# Tuning a minibinder against holo-[acyl-carrier-protein] synthase

The target is holo-[acyl-carrier-protein] synthase from Gammaproteobacteria, the enzyme that attaches phosphopantetheine to acyl carrier protein. Its site for the binder spans strands bearing both hydrophobic and polar side chains, along with neighbouring helices.

Target sequence: MIVGIGVDLCEIARIRDAIARHGESFAARILESKELDAYHALNPSAKPAFLAKRFAAKEAVAKALGTGIGRGFGFHDVAVDHDELGRPLVRLNPNSDALSEARQQRIHLSISDERAHAIAFCTIETSSTDARRDV

The binder has 84 residues. Its first helix lies mainly against the target's helices, while its second and third cover the strands.

Starting design: SNSFSDQFEPKPQPGGAPPALLELSAKAVADLIKQYRRDNPGMSKKEFNRQVAVILKAFKEKFKRVFNEKDFKEIFKLVAKRLQ

This is the structural model for those sequences.
């Protein structure tokens, strides 16, 4: 059963402009340390799209959780990993007591981009099958 | 808007969204639906279709300031095509 949904749509050119205007610290405000390492390894031309995808993903997750980015939930409380097939995985801050329930939920994430835009779509579910499992 | 994230969202365009944005949106929705199907292999077709309707309704509600009705019709047509 889906209990939360979040989506975010981001113009890559505006992310590029923000990088140019605010310098490299802009990426550090959005990216968790492992993600920031990956970002710095990219060709400069690939950096805006990478950052736009991660920004959109984190906004979508925050919206699906019902918090949005800001009020006690920051960009560093969520990171994007990938499985062996390259599918995005959501990793929530293990040290946040406020996220203990969310870490036990099934979180689905899709991330895509094209020349001008990045989009992310997040659902959070509790399995009805798991809820009916006999003890 | 006073939200930091709003400065990166596309603004509504007269005459509707570009075709590339419609395709991108349909891909994101379809990929999520495919992931949902893969993670719920025991779900009945009736239950699955109900959840797809929930996903599509939420997408429409959250993006009504970006897409007009013609855009949504095209996106959902493209989603259906991708799910074949």
């Amino acid at each position: 059963m889906i209990v939360g949904i979040g989506v975010d749509l981001c113009e890559i050119a505006r992310i590029r402009d923000a990088i140019a205007r605010h310098g490299e610290s802009f990426a550090a405000r959005i990216l968790e340390s492992k993600e920031l390492d990956a970002y710095h390894a990219l060709n400069p031309s690939a950096k805006p799209a990478f950052l736009a995808k991660r920004f959109a993903a984190k906004e979508a997750v925050a919206k699906a959780l019902g918090t949005g980015i800001g009020r006690g939930f920051g960009f560093h409380d969520v990171a994007v990993d990938h499985d062996e097939l390259g599918r995005p995985l959501v990793r929530l801050n293990p040290n946040s007591d406020a996220l203990s329930e969310a870490r036990q939920q099934r979180i689905h994430l899709s991330i895509s981009d094209e020349r001008a835009h990045a989009i992310a779509f997040c659902t959070i579910e509790t399995s009805s099958t798991d809820a009916r499992r006999d003890v | 808007s006073n939200s930091f994230s709003d400065q990166f969202e596309p603004k509504p365009q007269p005459g509707g969204a570009p075709p590339a944005l419609l395709e991108l949106s349909a891909k994101a929705v379809a990929d999520l639906i495919k992931q949902y199907r893969r993670d719920n292999p025991g779900m009945s077709k009736k239950e699955f279709n109900r959840q797809v309707a929930v996903i599509l309704k939420a997408f429409k509600e959250k993006f009504k300031r970006v897409f007009n009705e013609k855009d949504f019709k095209e996106i959902f047509k493209l989603v259906a095509k991708r799910l074949q």

All structures and changes in binding described here are computed, not measured. Each mutant is made from the working design, the best one so far, and compared with it.

## D39A

Problem: What happens when aspartate at the end of the binder's second helix becomes alanine?

Solution: D39A is predicted to bind better and becomes the working design. The aspartate's packing and hydrogen bond with target H108 disappear, while the backbone bond to target R106 stays. Elsewhere, binder A20 meets target E114, and binder Q51 bonds to the backbone of target I2. The local contacts alone do not explain the gain.

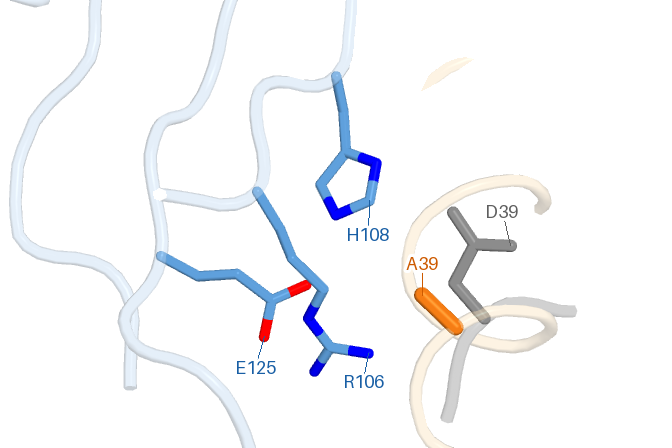
D39A, with the old side chain in gray, the new one in orange, and target R106, H108 and E125 in blue. Throughout, dashed lines are the polar contacts of just the one model drawn; only those that persist from model to model count as bonds in the text.

## R38D

Problem: Does reversing a charge late in the second helix matter?

Solution: R38D leaves predicted affinity about the same and is not kept. The arginine lies near the similarly charged target R87, and aspartate turns that pairing into a salt bridge. The cost of pulling the charges out of water may offset their attraction.

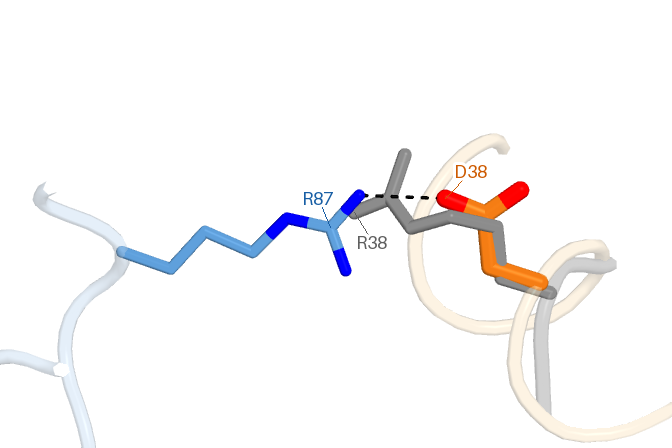
R38D beside target R87.

## L32N/I55M

Problem: What follows from asparagine replacing leucine in the second helix and methionine replacing isoleucine in the third?

Solution: Predicted affinity rises with L32N/I55M, and both mutations carry forward. Leucine rests against target H108, L109, F121 and T123. Asparagine still touches F121 and forms hydrogen bonds with T123 and the backbones of H108 and F121, so its amide may suit the polar groups on these strands. The more flexible methionine keeps isoleucine's partners, target I2, F121 and T123. Neither mutation can be credited alone.

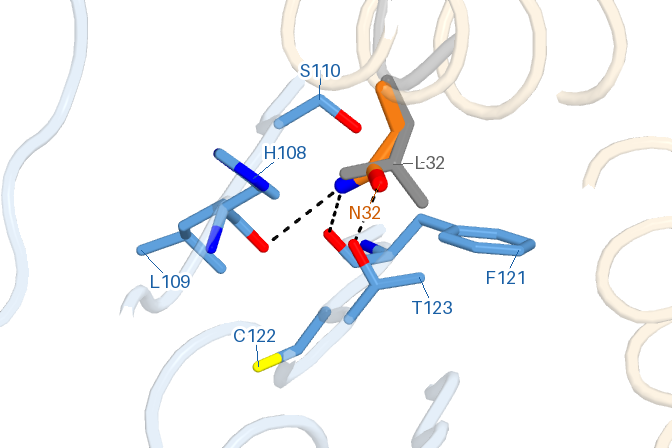
L32N among target H108, L109, F121 and T123.

## A28Q/Q35L

Problem: How does the second helix fare with glutamine in place of an alanine and leucine in place of a glutamine?

Solution: A28Q/Q35L is predicted to bind far worse and is dropped. Alanine sits against target I119, with a backbone hydrogen bond to S110. Glutamine keeps these and adds bonds to target S110, S112 and the backbone of I111, but may be wedged into too small a space. Leucine, meanwhile, loses the bond from binder Q35 to the backbone of target L109 and only grazes that strand. Either change could contribute.

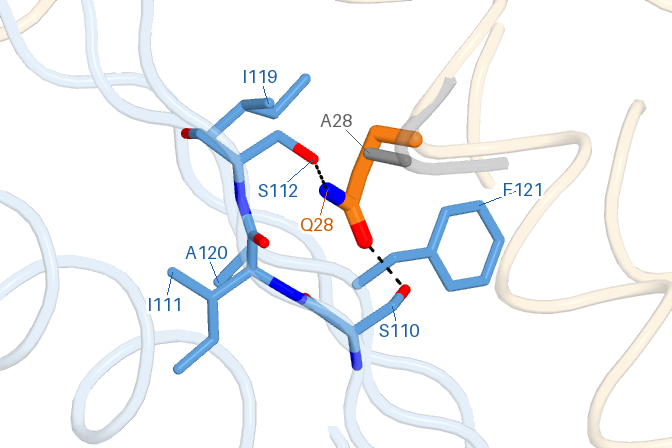
A28Q among target S110, I111, S112, I119 and F121.

## F4Y/F8D

Problem: What if the first helix's phenylalanines become tyrosine and aspartate?

Solution: Predicted binding is about the same for F4Y/F8D, so the working design stands. Binder F4 touches target F26, R29, F55 and F75, of which tyrosine keeps only F55. Binder F8 nestles among target residues including I15, F26 and F55, whereas aspartate merely brushes R14. The contacts do not explain why so much packing can go.

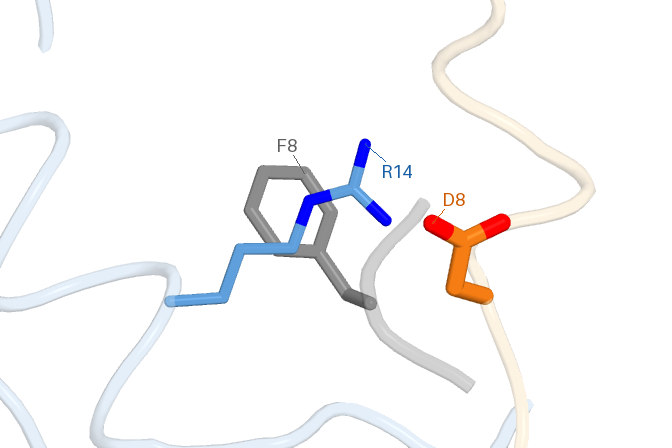
F8D near target R14, with the old binder laid onto the new pose.

## S3M

Problem: Does a longer, hydrophobic side chain just before the first helix make a difference?

Solution: S3M has little effect on predicted affinity and is set aside. Serine has no lasting partner, while methionine reaches target R29 and binder N2 meets target I69. These contacts may be too peripheral to matter.

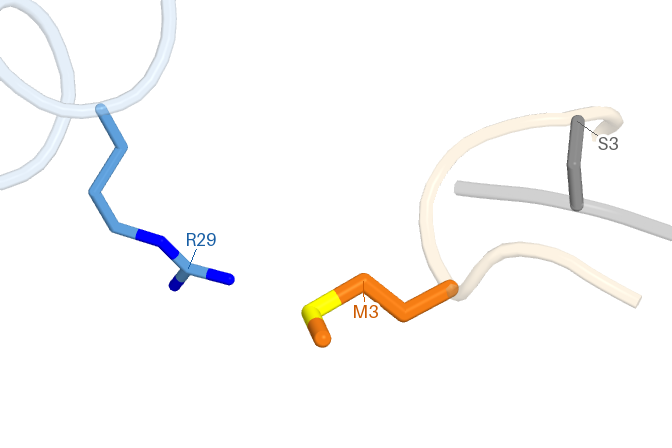
S3M near target R29, with the old binder overlaid on the new pose.

## K27R

Problem: What comes of exchanging one positive residue for another in the second helix?

Solution: K27R is predicted to bind about as well, and lysine stays. Both side chains only skim target S112. Binder D31 and N32 gain hydrogen bonds to target S110, with no evident benefit.

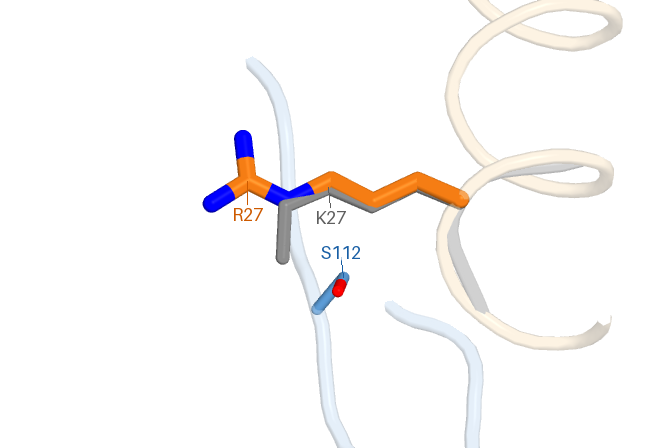
K27R beside target S112.

## Q35Y/Y36I

Problem: What if the second helix's tyrosine moves one place earlier, with isoleucine taking its spot?

Solution: Predicted affinity holds steady with Q35Y/Y36I, which is not adopted. Y35 lies against target R87, H108, L109 and S110 but lacks glutamine's bond to the L109 backbone. I36 retains target I2 and E125 and adds H108. Wider packing may balance lost hydrogen bonding.

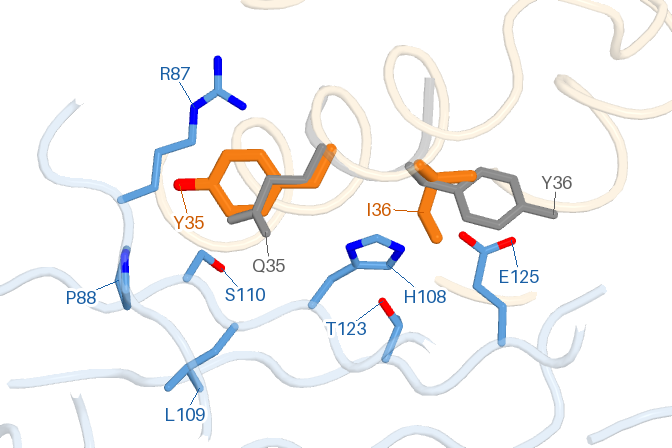
Q35Y/Y36I with target R87, H108, L109, S110 and E125.

## F8S/A20V

Problem: How does a smaller side chain in the first helix combine with a larger one early in the second?

Solution: F8S/A20V leaves predicted binding much as it is, and neither mutation is kept. Serine retains only target R14 from phenylalanine's broad patch, while valine touches target E114 just as alanine does. Binder F4 picks up target R14 and I15, perhaps compensating in part.

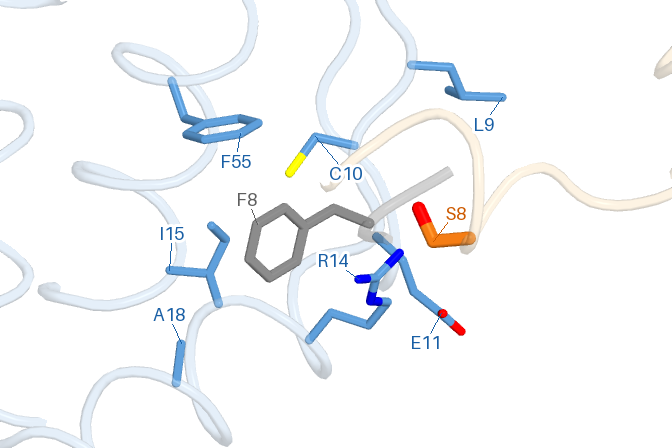
F8S with target C10, R14, I15, A18 and F55.

## F4V/L24F

Problem: What happens when the first helix loses an aromatic ring and the second gains one?

Solution: Predicted binding is weaker for F4V/L24F, so it is discarded. Valine keeps only target F55. Leucine fits among target S112, D113, E114, H117, A118 and I119, but phenylalanine reaches just D113 and E114. Since F4Y/F8D sheds similar contacts at binder position 4 without penalty, a poor fit of the rigid ring at 24 is the likelier cause.

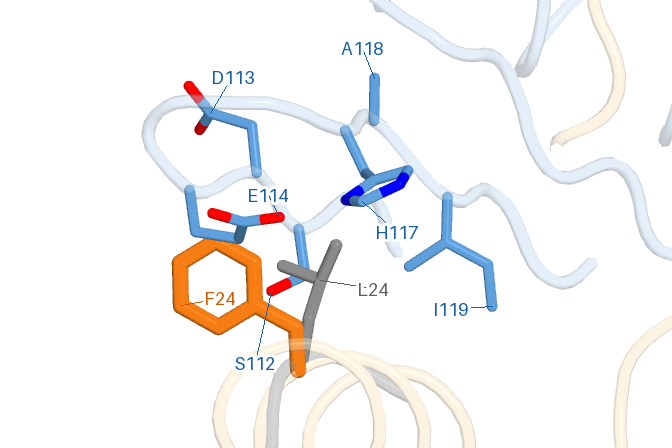
L24F with target S112, D113, E114, H117, A118 and I119.

## K27A/A28R

Problem: What is the effect of moving a positive charge one step along the second helix?

Solution: Predicted affinity falls sharply with K27A/A28R, and the working design stands. A27 gives up only a glancing contact with target S112. Arginine at 28 extends beyond alanine's packing partner, target I119, to press on S110, I111 and S112, while binder N40 loses its bond to target R106. As with A28Q, crowding is plausible, though neither mutant isolates position 28.

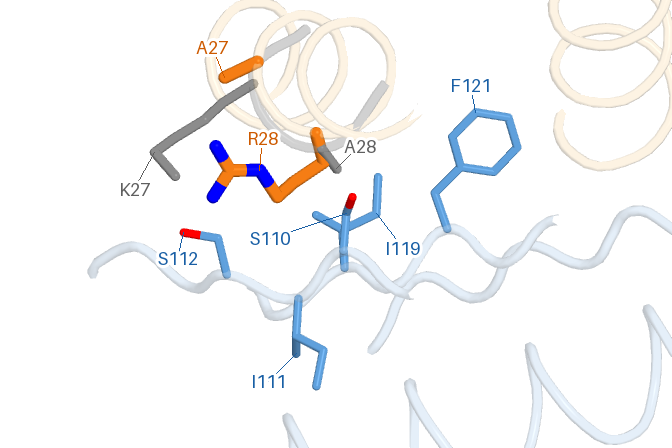
K27A/A28R with target S110, I111, S112, I119 and F121.

## F4E/F8S

Problem: What if glutamate and serine replace the first helix's phenylalanines?

Solution: F4E/F8S is predicted to bind about equally well and is not retained. Both rings touch target F26 and F55, among others, whereas neither replacement holds a lasting contact. This suggests that the first helix contributes little to predicted affinity.

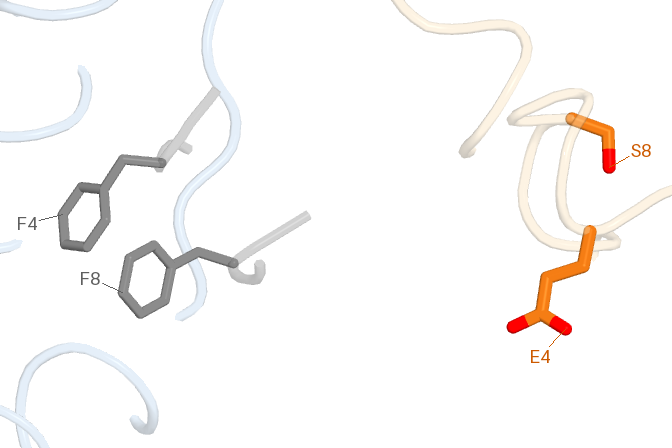
F4E/F8S, with the old binder laid onto the new pose and no target residue close enough to draw.

## A20K/Y36H

Problem: How do lysine and histidine fare at opposite ends of the second helix?

Solution: Predicted affinity is essentially unchanged by A20K/Y36H, which is left behind. Lysine, like alanine, touches target E114, without forming a salt bridge. Histidine keeps tyrosine's contacts with target I2 and E125, adding H108 and a hydrogen bond to T123. That bond may simply replace one with water.

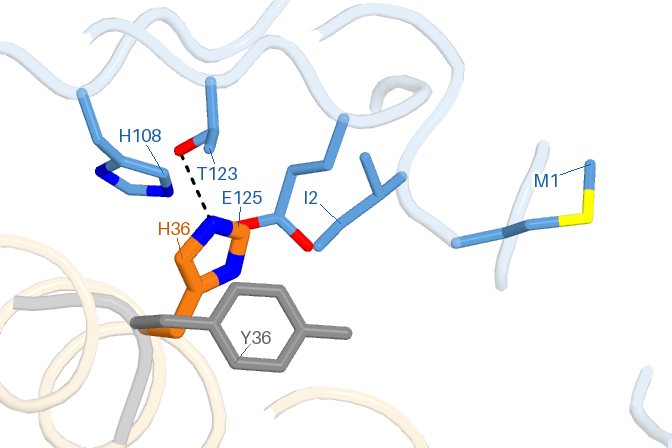
Y36H with target I2, H108, T123 and E125.

## K62Q/F63K

Problem: What follows when, in the third helix, lysine becomes glutamine and the adjacent phenylalanine becomes lysine?

Solution: Predicted binding is stronger with K62Q/F63K, the new working design. Binder K62 touches target V7 and lies near the positive target K63. Neutral glutamine instead bonds to the backbones of target I5 and V7 and rests on G6. At binder position 63, lysine keeps target V7 but gives up D8 and L9, while binder F59 and F67 gain target V7 and L9, respectively.

The new lysine also lies near target K63, so charge relief is a doubtful explanation. Backbone bonding and repacking seem likelier, with credit belonging to the pair.

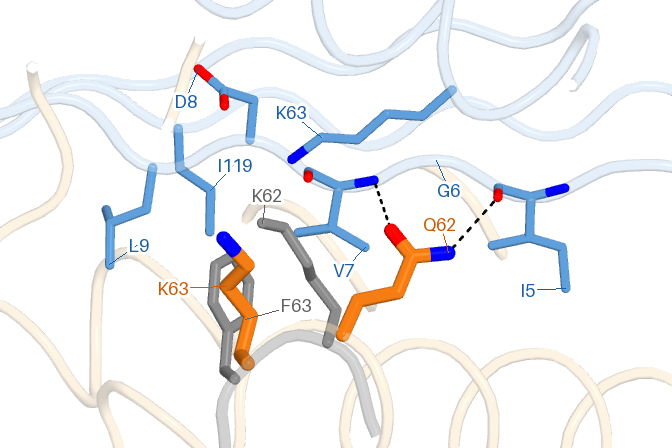
K62Q/F63K with target I5, G6, V7, L9 and K63.

## S1H

Problem: Does histidine at the binder's amino terminus change anything?

Solution: S1H makes no appreciable difference to predicted binding and is not kept. Neither residue settles against the target, which probably explains the indifference.

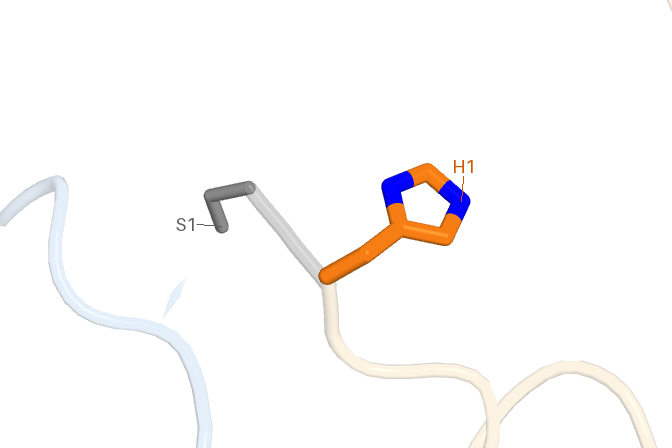
S1H, with the old binder overlaid on the new pose and no target residue near enough to show.

## K27Q/A39E

Problem: What if the second helix loses a positive charge and gains a negative one?

Solution: Predicted affinity stays level with K27Q/A39E, so the working design remains. Glutamine skims target S112 as lysine does. Glutamate keeps alanine's backbone bond to target R106, adding a salt bridge to it and contact with H108. As with R38D, a new charge pair brings no clear net gain.

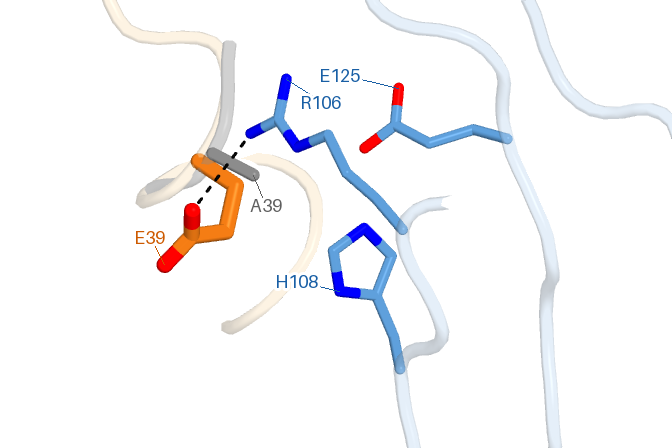
A39E with target R106, H108 and E125.

## The final design

The best design overall carries L32N/D39A/I55M/K62Q/F63K and is predicted to bind far better than the start, with a confidently modelled interface.

Final sequence: SNSFSDQFEPKPQPGGAPPALLELSAKAVADNIKQYRRANPGMSKKEFNRQVAVMLKAFKEQKKRVFNEKDFKEIFKLVAKRLQ

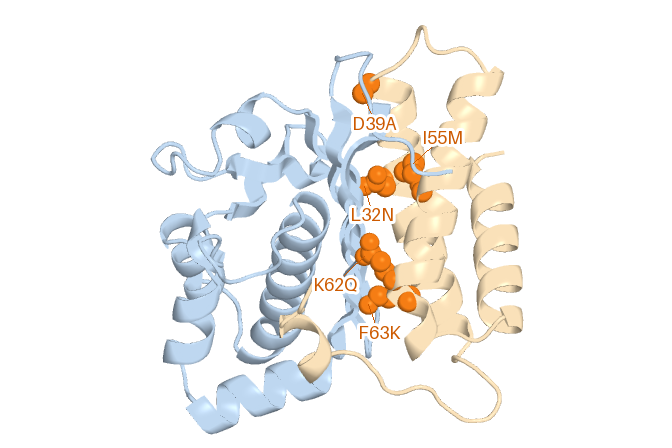
The final complex, with the target in pale blue, the binder in pale orange and side chains that differ from the start as orange spheres.

## What this target wants

The predictions favor a close fit of the binder's second and third helices against the target's strands. They prefer leucine at binder position 24 and a small alanine at 28, both against target I119, and alanine over aspartate at 39. They also favor amides that reach the target's backbone, N32 and Q62, as tested alongside M55 and K63. Hydrophobic binder residues M55, F59 and F67 cover target I2, F121, V7 and L9.

The changes to avoid appear to be long side chains at binder position 28 and phenylalanine at 24, although both lessons come from paired mutations. Salt bridges to target R87 or R106 bring no clear predicted gain, and the binder's F4 and F8 look replaceable despite their extensive contacts.